Target, bacterial small ribosomal subunit protein uS15: MNKDDIIKEFQIHDTDTGSTAVQIALLTARIRHLTEHLKNHPKDFHSRRGLMKMVGRRRKMLKYLMKKDPELYKQLLEKLSLRK

Starting design, a 67-residue minibinder: SREEMLEIAKEIAKASEEEQERLLKEYKKAGYPKNFVYFIIVLAITKFNLSEEQQERLAKRADEVLN

Computed backbone of the complex, before any changes:
């Protein structure tokens, strides 16, 4: 892997926004896992409420990231295969 | 370089927790940007079927190494 190209691409990003991107990734993985769980356990109302809370929290973090670092927001959507 | 990032993320995701810490420290010591390492963690968490517990520990360890 070309280290100079990696430095050029990532040097401009704030590490604070990088940590936020990791938090969004954690929520995305939990949302996907819980969504699959609920397909097999439709009466698990506590987990469904938790899913809705996680979706809302992820949306708030994504809005924050879009304001603070639009290029990182675009890269995150692409890498996580999230809808615009 | 998306394919290259996925290969690195796969290696980290499949590694033991001890090896994960070693790899993260190696990338930091080698001078890779912190946000590159964060994006590798993003891919490892989301693409390689780690348990919730493994995901949380990996994310926490990345913050400890990079901060």
């Amino acid at each position: 892997m070309n280290k100079d190209d990696i430095i050029k691409e990532f040097q401009i990003h704030d590490t604070d926004t990088g940590s936020t991107a990791v938090q969004i990734a954690l929520l995305t993985a939990r949302i996907r896992h819980l969504t699959e769980h609920l397909k097999n356990h439709p009466k698990d109302f506590h987990s469904r409420r938790g899913l809705m809370k996680m979706v809302g929290r992820r949306r708030k973090m994504l809005k924050y990231l879009m304001k603070k670092d639009p290029e990182l927001y675009k890269q995150l959507l692409e890498k996580l295969s999230l809808r615009k | 370089s998306r394919e290259e990032m996925l290969e690195i993320a796969k290696e980290i995701a499949k590694a033991s927790e001890e090896e994960q810490e070693r790899l993260l420290k190696e990338y930091k010591k080698a001078g890779y940007p912190k946000n590159f390492v964060y994006f590798i963690i993003v891919l490892a968490i989301t693409k390689f079927n780690l348990s919730e517990e493994q995901q949380e520990r990996l994310a926490k360890r990345a913050d400890e190494v990079l901060n």

The site was largely helical. Binder helix 3 lay against a nonpolar surface formed by target A21, V22, A25, L26, L72, L76 and L80, with target K79 alongside. The preceding loop met target K3, I6, I7 and F10, while helix 4 reached target R30 and H33. All structures and binding outcomes were computational predictions, and none was measured.

## Mutant 1: Y32K, I41M

In the binder, loop residue Y32 rested against target K3 and I6, and helix 3 residue I41 against target V22. Mutating both probably impaired binding. No reliable pose emerged. Lysine may have been repelled by target K3, although I41M could also have contributed.

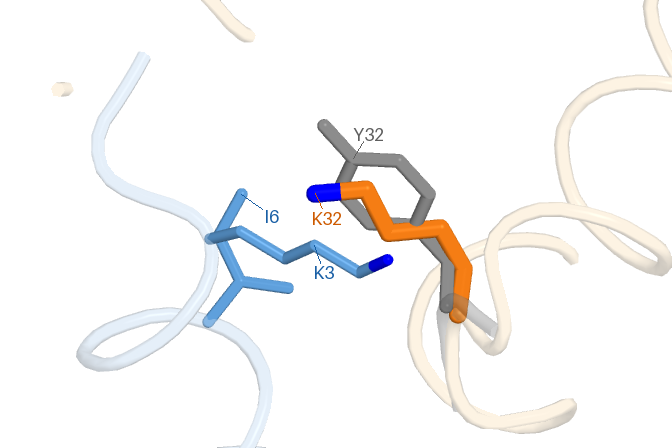
Y32K overlaid on the earlier pose, with the old side chain gray, the new one orange, and target K3 and I6 blue. Here and below, any dashes link polar atoms that lie close in one sampled model; a bond that most other predictions lack is treated as absent in the text.

## Mutant 2: F39R, V42I, T46D

Along helix 3, F39 contacted target F10, L72, Q75, L76 and K79; V42 met target A21, V22, A25, L76 and L80; and T46 touched target A25 and L80. Modelling indicated impaired binding and left the complex uncertain. Placing charges against this mostly nonpolar surface was a plausible cause.

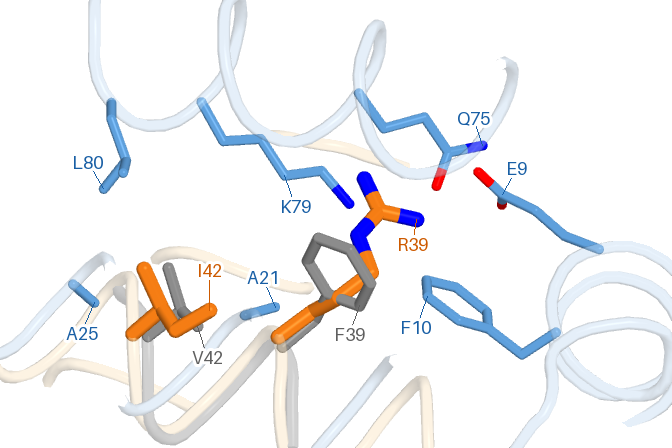
V42I and F39R overlaid on the earlier pose, with target F10, A21, A25, Q75 and K79.

## Mutant 3: M5A, F39K, E56I

M5 in helix 1 grazed target M1, F10 and K79, F39 occupied the patch around target L72, and E56 in helix 4 formed a salt bridge with target R30. Against the running best, predicted binding was inferior. The binder could not be placed reliably, perhaps because both nonpolar packing and a charge pair were sacrificed.

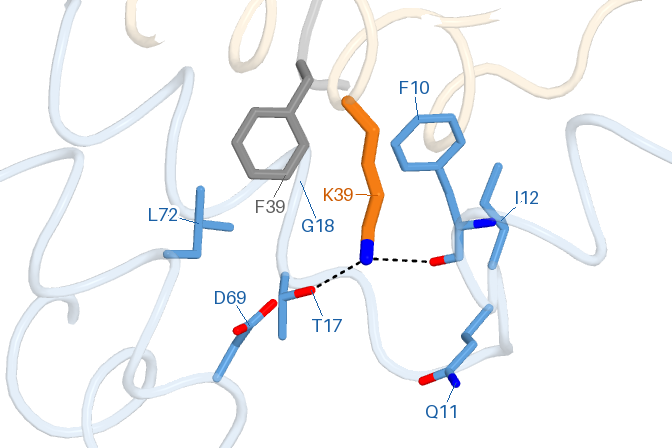
F39K with target F10, T17, D69 and L72.

## Mutant 4: Y38F, T46I, D63N

Y38 in helix 3 lay against target G18, S19 and V22, T46 met target A25 and L80, and D63 in helix 4 brushed target S19. This mutant was expected to surpass the starting design in binding and became the running best. F38 and N63 kept the same neighbours, while I46 added target K79. Binder N35 and K47 lost hydrogen bonds to the backbone of target D14 and K79, respectively. Isoleucine may have suited the nonpolar surroundings better than threonine, but its effect was not isolated.

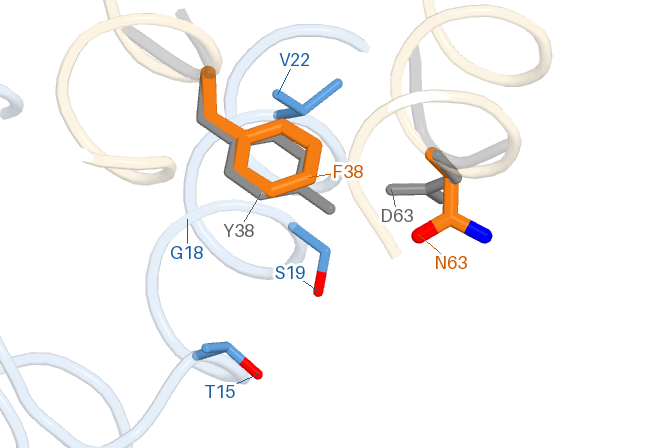
Y38F and D63N with target T15, G18, S19 and V22.

## Mutant 5: I46H, E52Q

I46 contacted target A25, K79 and L80, and E52 in helix 4 hydrogen-bonded to target H33. Compared with the running best, the mutant showed a predicted loss of affinity. H46 hydrogen-bonded to target R32 and the K79 backbone but left A25, while Q52 only skimmed target R30 and H33. The new bonds apparently did not repay these losses.

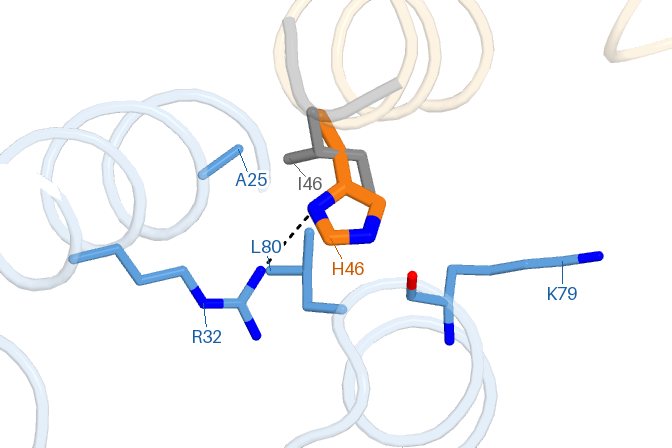
I46H with target A25, R32, K79 and L80.

## Mutant 6: P33D

P33 in the loop sat against target I7 and F10. Computed affinity decreased sharply, and no dependable pose was found. Aspartate probably brought charge to a hydrophobic patch while removing proline's restraint on the loop.

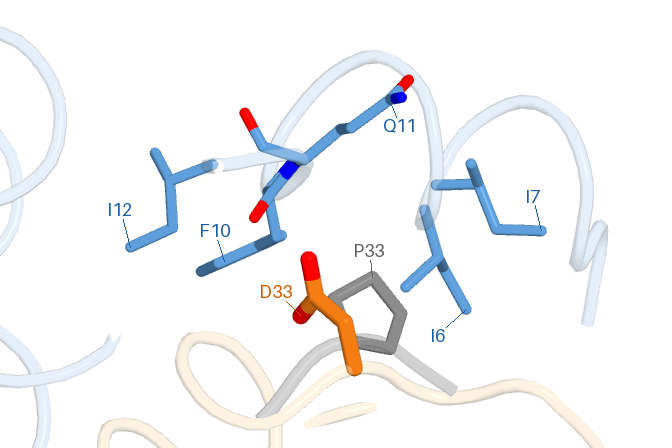
P33D overlaid on the earlier pose, with target I6, I7 and F10.

## Mutant 7: R2E, E4Q

In helix 1, R2 paired with target E78 but lay near the like-charged target K79, and E4 touched target M1. The outcome was a probable improvement in binding, and both mutations were carried forward. E2 formed a salt bridge with target K79, Q4 hydrogen-bonded to the target M1 backbone, and binder E52 gained a salt bridge with target R30. Relief of repulsion may have helped, though neither mutation was tested alone.

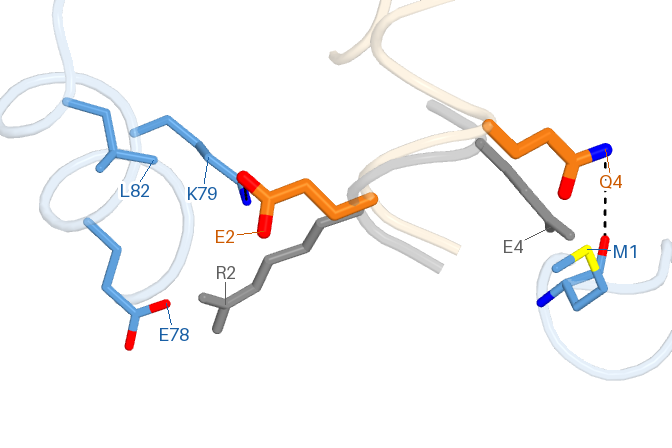
R2E and E4Q with target M1, E78 and K79.

## Mutant 8: F39M

F39 was surrounded by target F10, L72, Q75, L76 and K79. Modelling gave greatly improved binding, making this the running best. M39 retained those partners except F10. Binder M5, N35 and F36 gained packing against target K79, L72 and M1, respectively, while binder E2 and I46 lost theirs against K79. Flexible, nonpolar methionine may have let the helices settle together better than the rigid ring did.

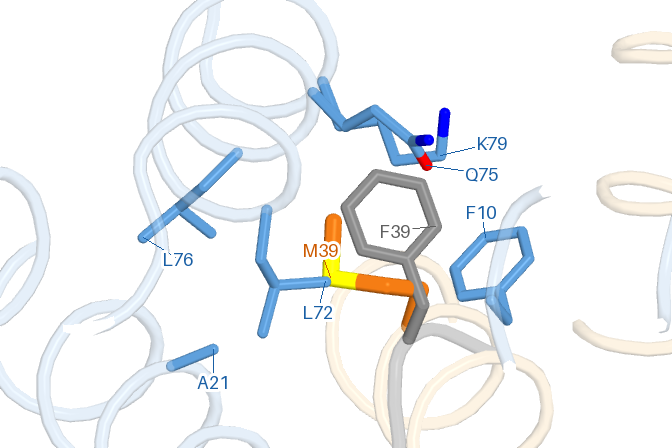
F39M with target F10, L72, Q75, L76 and K79.

## Mutant 9: Y32F

Y32 leaned on target K3 and I6. Predicted binding was indistinguishable from that of the running best, so tyrosine stayed. F32 kept both contacts, suggesting that the hydroxyl mattered little, although binder Q4 and F36 no longer packed against target M1.

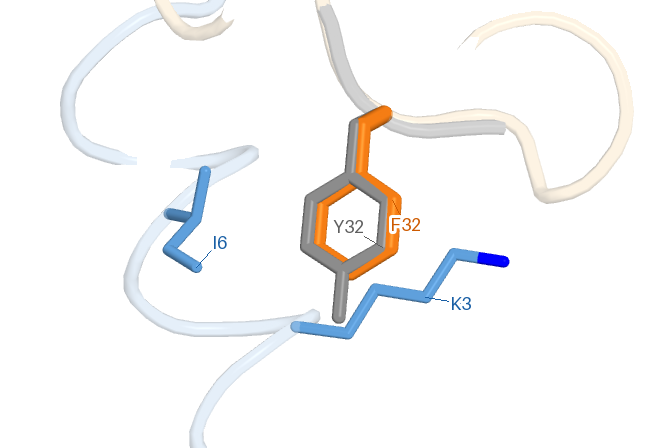
Y32F with target K3 and I6.

## Mutant 10: E7K

E7 in helix 1 had no persistent target contact. The mutant was expected to bind about as well as the running best and was not kept. K7 likewise found no steady partner, which probably explained the tolerance for charge reversal.

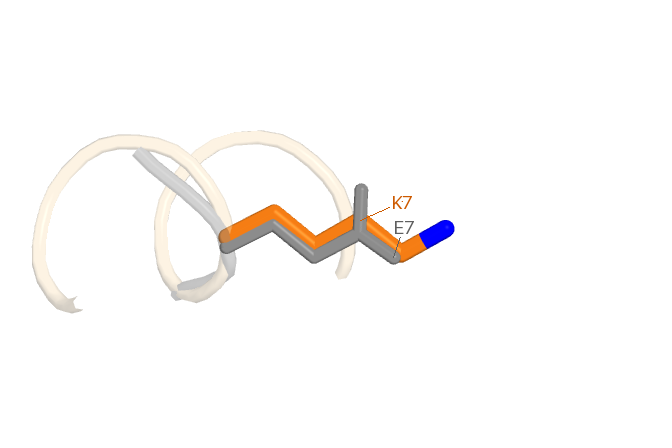
E7K, with no target residue near enough to draw.

## Mutant 11: I45R, A59M

I45 in helix 3 covered target A25 and L26, and A59 in helix 4 also touched L26. The mutant showed a large predicted loss of affinity, with no well-defined complex. Buried charge at position 45, crowding at 59, or both could have been responsible.

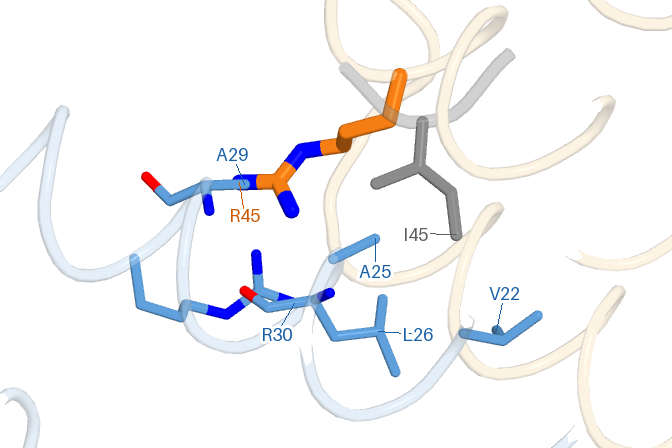
I45R overlaid on the earlier pose, with target V22, A25, L26 and A29.

## Mutant 12: M39W, V42F

M39 contacted target L72, Q75, L76 and K79, and V42 contacted target A21, V22, A25 and L76. Modelled affinity decreased. W39 reached target F10 and A21 but lost L76, while F42 exchanged target V22 for K79 and L80. Binder M5 and N35 lost packing gained with F39M, suggesting that the bulky rings disturbed the surrounding fit.

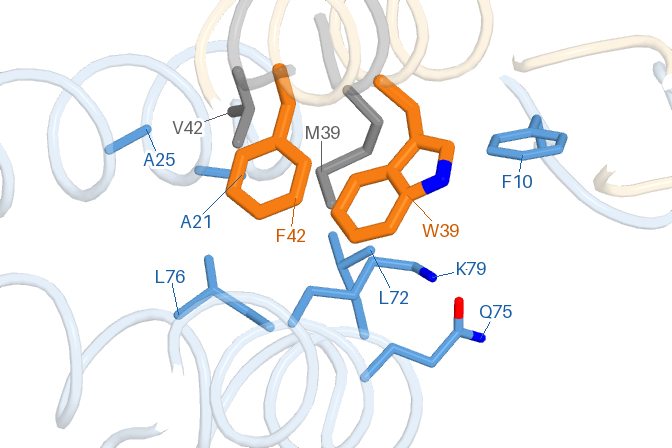
M39W and V42F with target F10, A21, A25, L72, L76 and K79.

## Mutant 13: L43Y, E52Y

L43 in helix 3 lay against target K79, while E52 held target R30 through packing, a backbone hydrogen bond and a salt bridge. Severely impaired binding was predicted. Y43 added a hydrogen bond to target K79, but Y52 kept only its packing, and binder M5, N35 and M39 lost contacts. The missing charge pair and added bulk were both plausible causes.

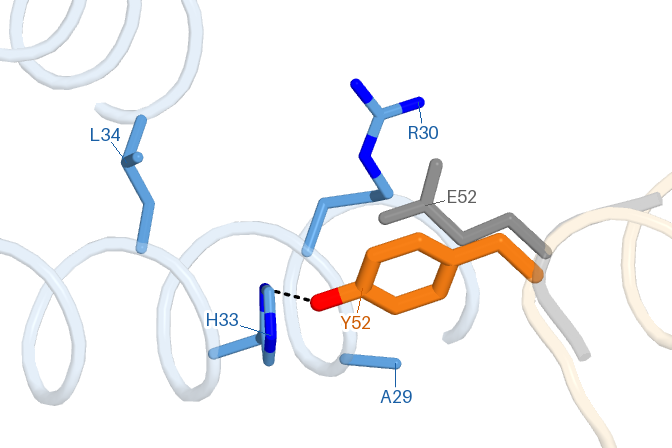
E52Y with target A29, R30, H33 and L34.

## Mutant 14: Q55F

Q55 in helix 4 hydrogen-bonded to target R30. The model returned much weaker binding and no trustworthy pose. Phenylalanine could not supply that bond, so this position appeared to need a polar partner for the arginine, or to lack room for a ring.

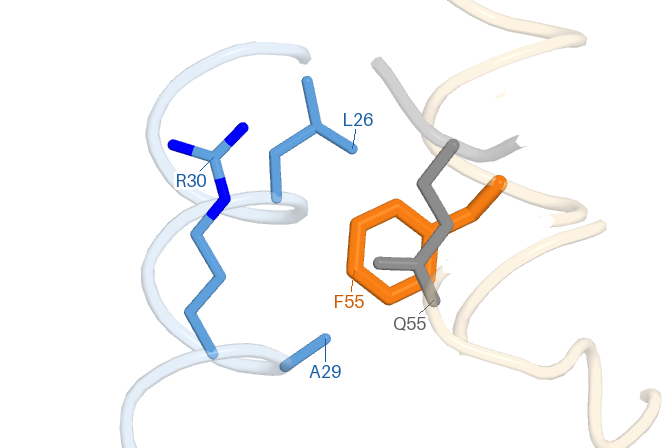
Q55F with target L26, A29 and R30.

## Mutant 15: V42I, I46Q

V42 sat among target A21, V22, A25 and L76, and I46 among target A25, T28, A29 and L80. Set against the running best, computed binding was inferior. I42 kept the same partners, whereas Q46 hydrogen-bonded to target R32 and retained packing only with L80. Binder M39, I41 and I45 also lost contacts. As with histidine, a polar bond seemed a poor substitute for packing, though V42I may have contributed.

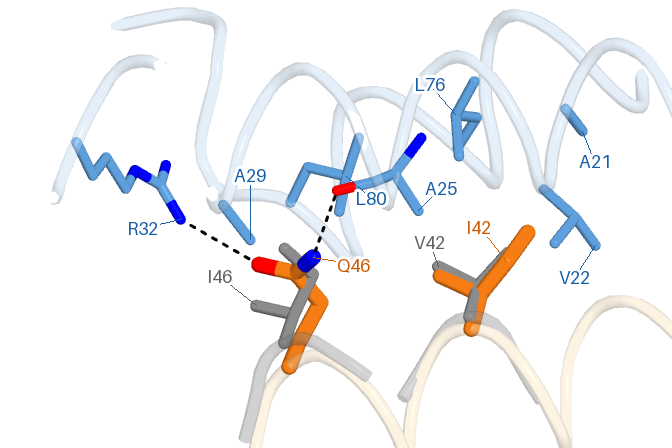
V42I and I46Q with target A21, V22, A25, R32 and L80.

## Mutant 16: I46R, A59W

I46 occupied the patch between target A25 and L80, and A59 faced target L26. This mutant was expected to fall far short of the running best in binding. Its placement was uncertain, leaving no contacts to explain the result, but both side chains may have been too large.

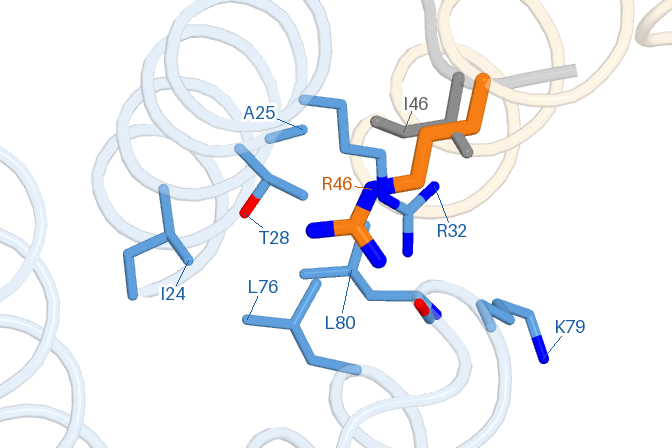
I46R overlaid on the earlier pose, with target A25, T28, R32, K79 and L80.

## Mutant 17: F38T, L43E

F38 spanned target G18, S19 and V22, and L43 touched target K79. Relative to the running best, the mutant showed a steep loss of predicted affinity. T38 reached only target G18, and binder N35 lost its hydrogen bonds to target T17 and G18. E43 gained a salt bridge with target K79, which apparently could not compensate.

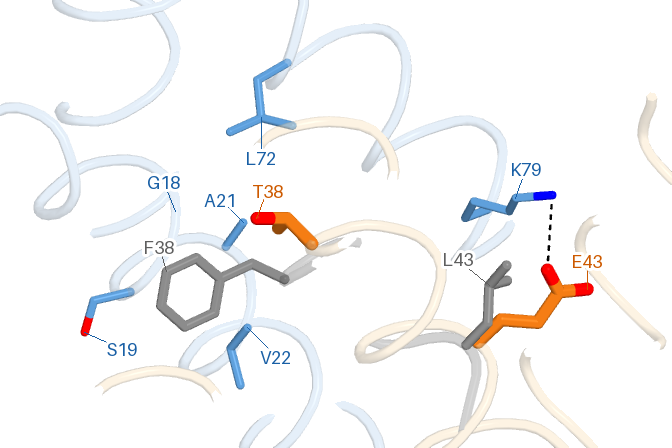
F38T and L43E with target G18, S19, V22 and K79.

## Final design and target preferences

Mutant 8 was the best overall. It carried R2E, E4Q, Y38F, F39M, T46I and D63N, had a confidently modelled interface, and was predicted to bind far better than the start.

Final sequence: SEEQMLEIAKEIAKASEEEQERLLKEYKKAGYPKNFVFMIIVLAIIKFNLSEEQQERLAKRANEVLN

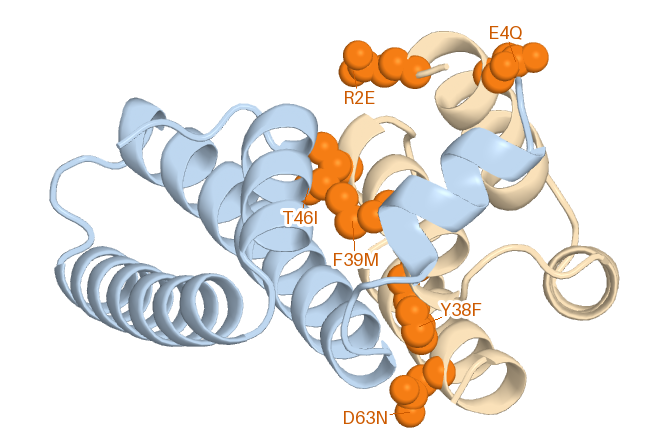
The final complex, with the target pale blue, the binder pale orange and the mutated side chains as orange spheres.

The predictions favored a nonpolar face on binder helix 3: an aromatic ring at 38, methionine at 39, valine at 42, and aliphatic residues at 41, 43, 45 and 46. Among these, only the benefit of M39 was isolated. In the binder loop, they favored proline at 33 and accepted either tyrosine or phenylalanine at 32.

Around this core, they favored polar partners: binder N35 for target T17 and G18, and binder E52, Q55 and E56 for target R30. Binder E2 and Q4 helped as a pair, although E2 was not a steady contact in the final complex. The changes to avoid, judged mostly from combined mutations, were charge in the core or at 33, polar residues at 46, loss of the partners of target R30, and added bulk at 39, 42 or 59.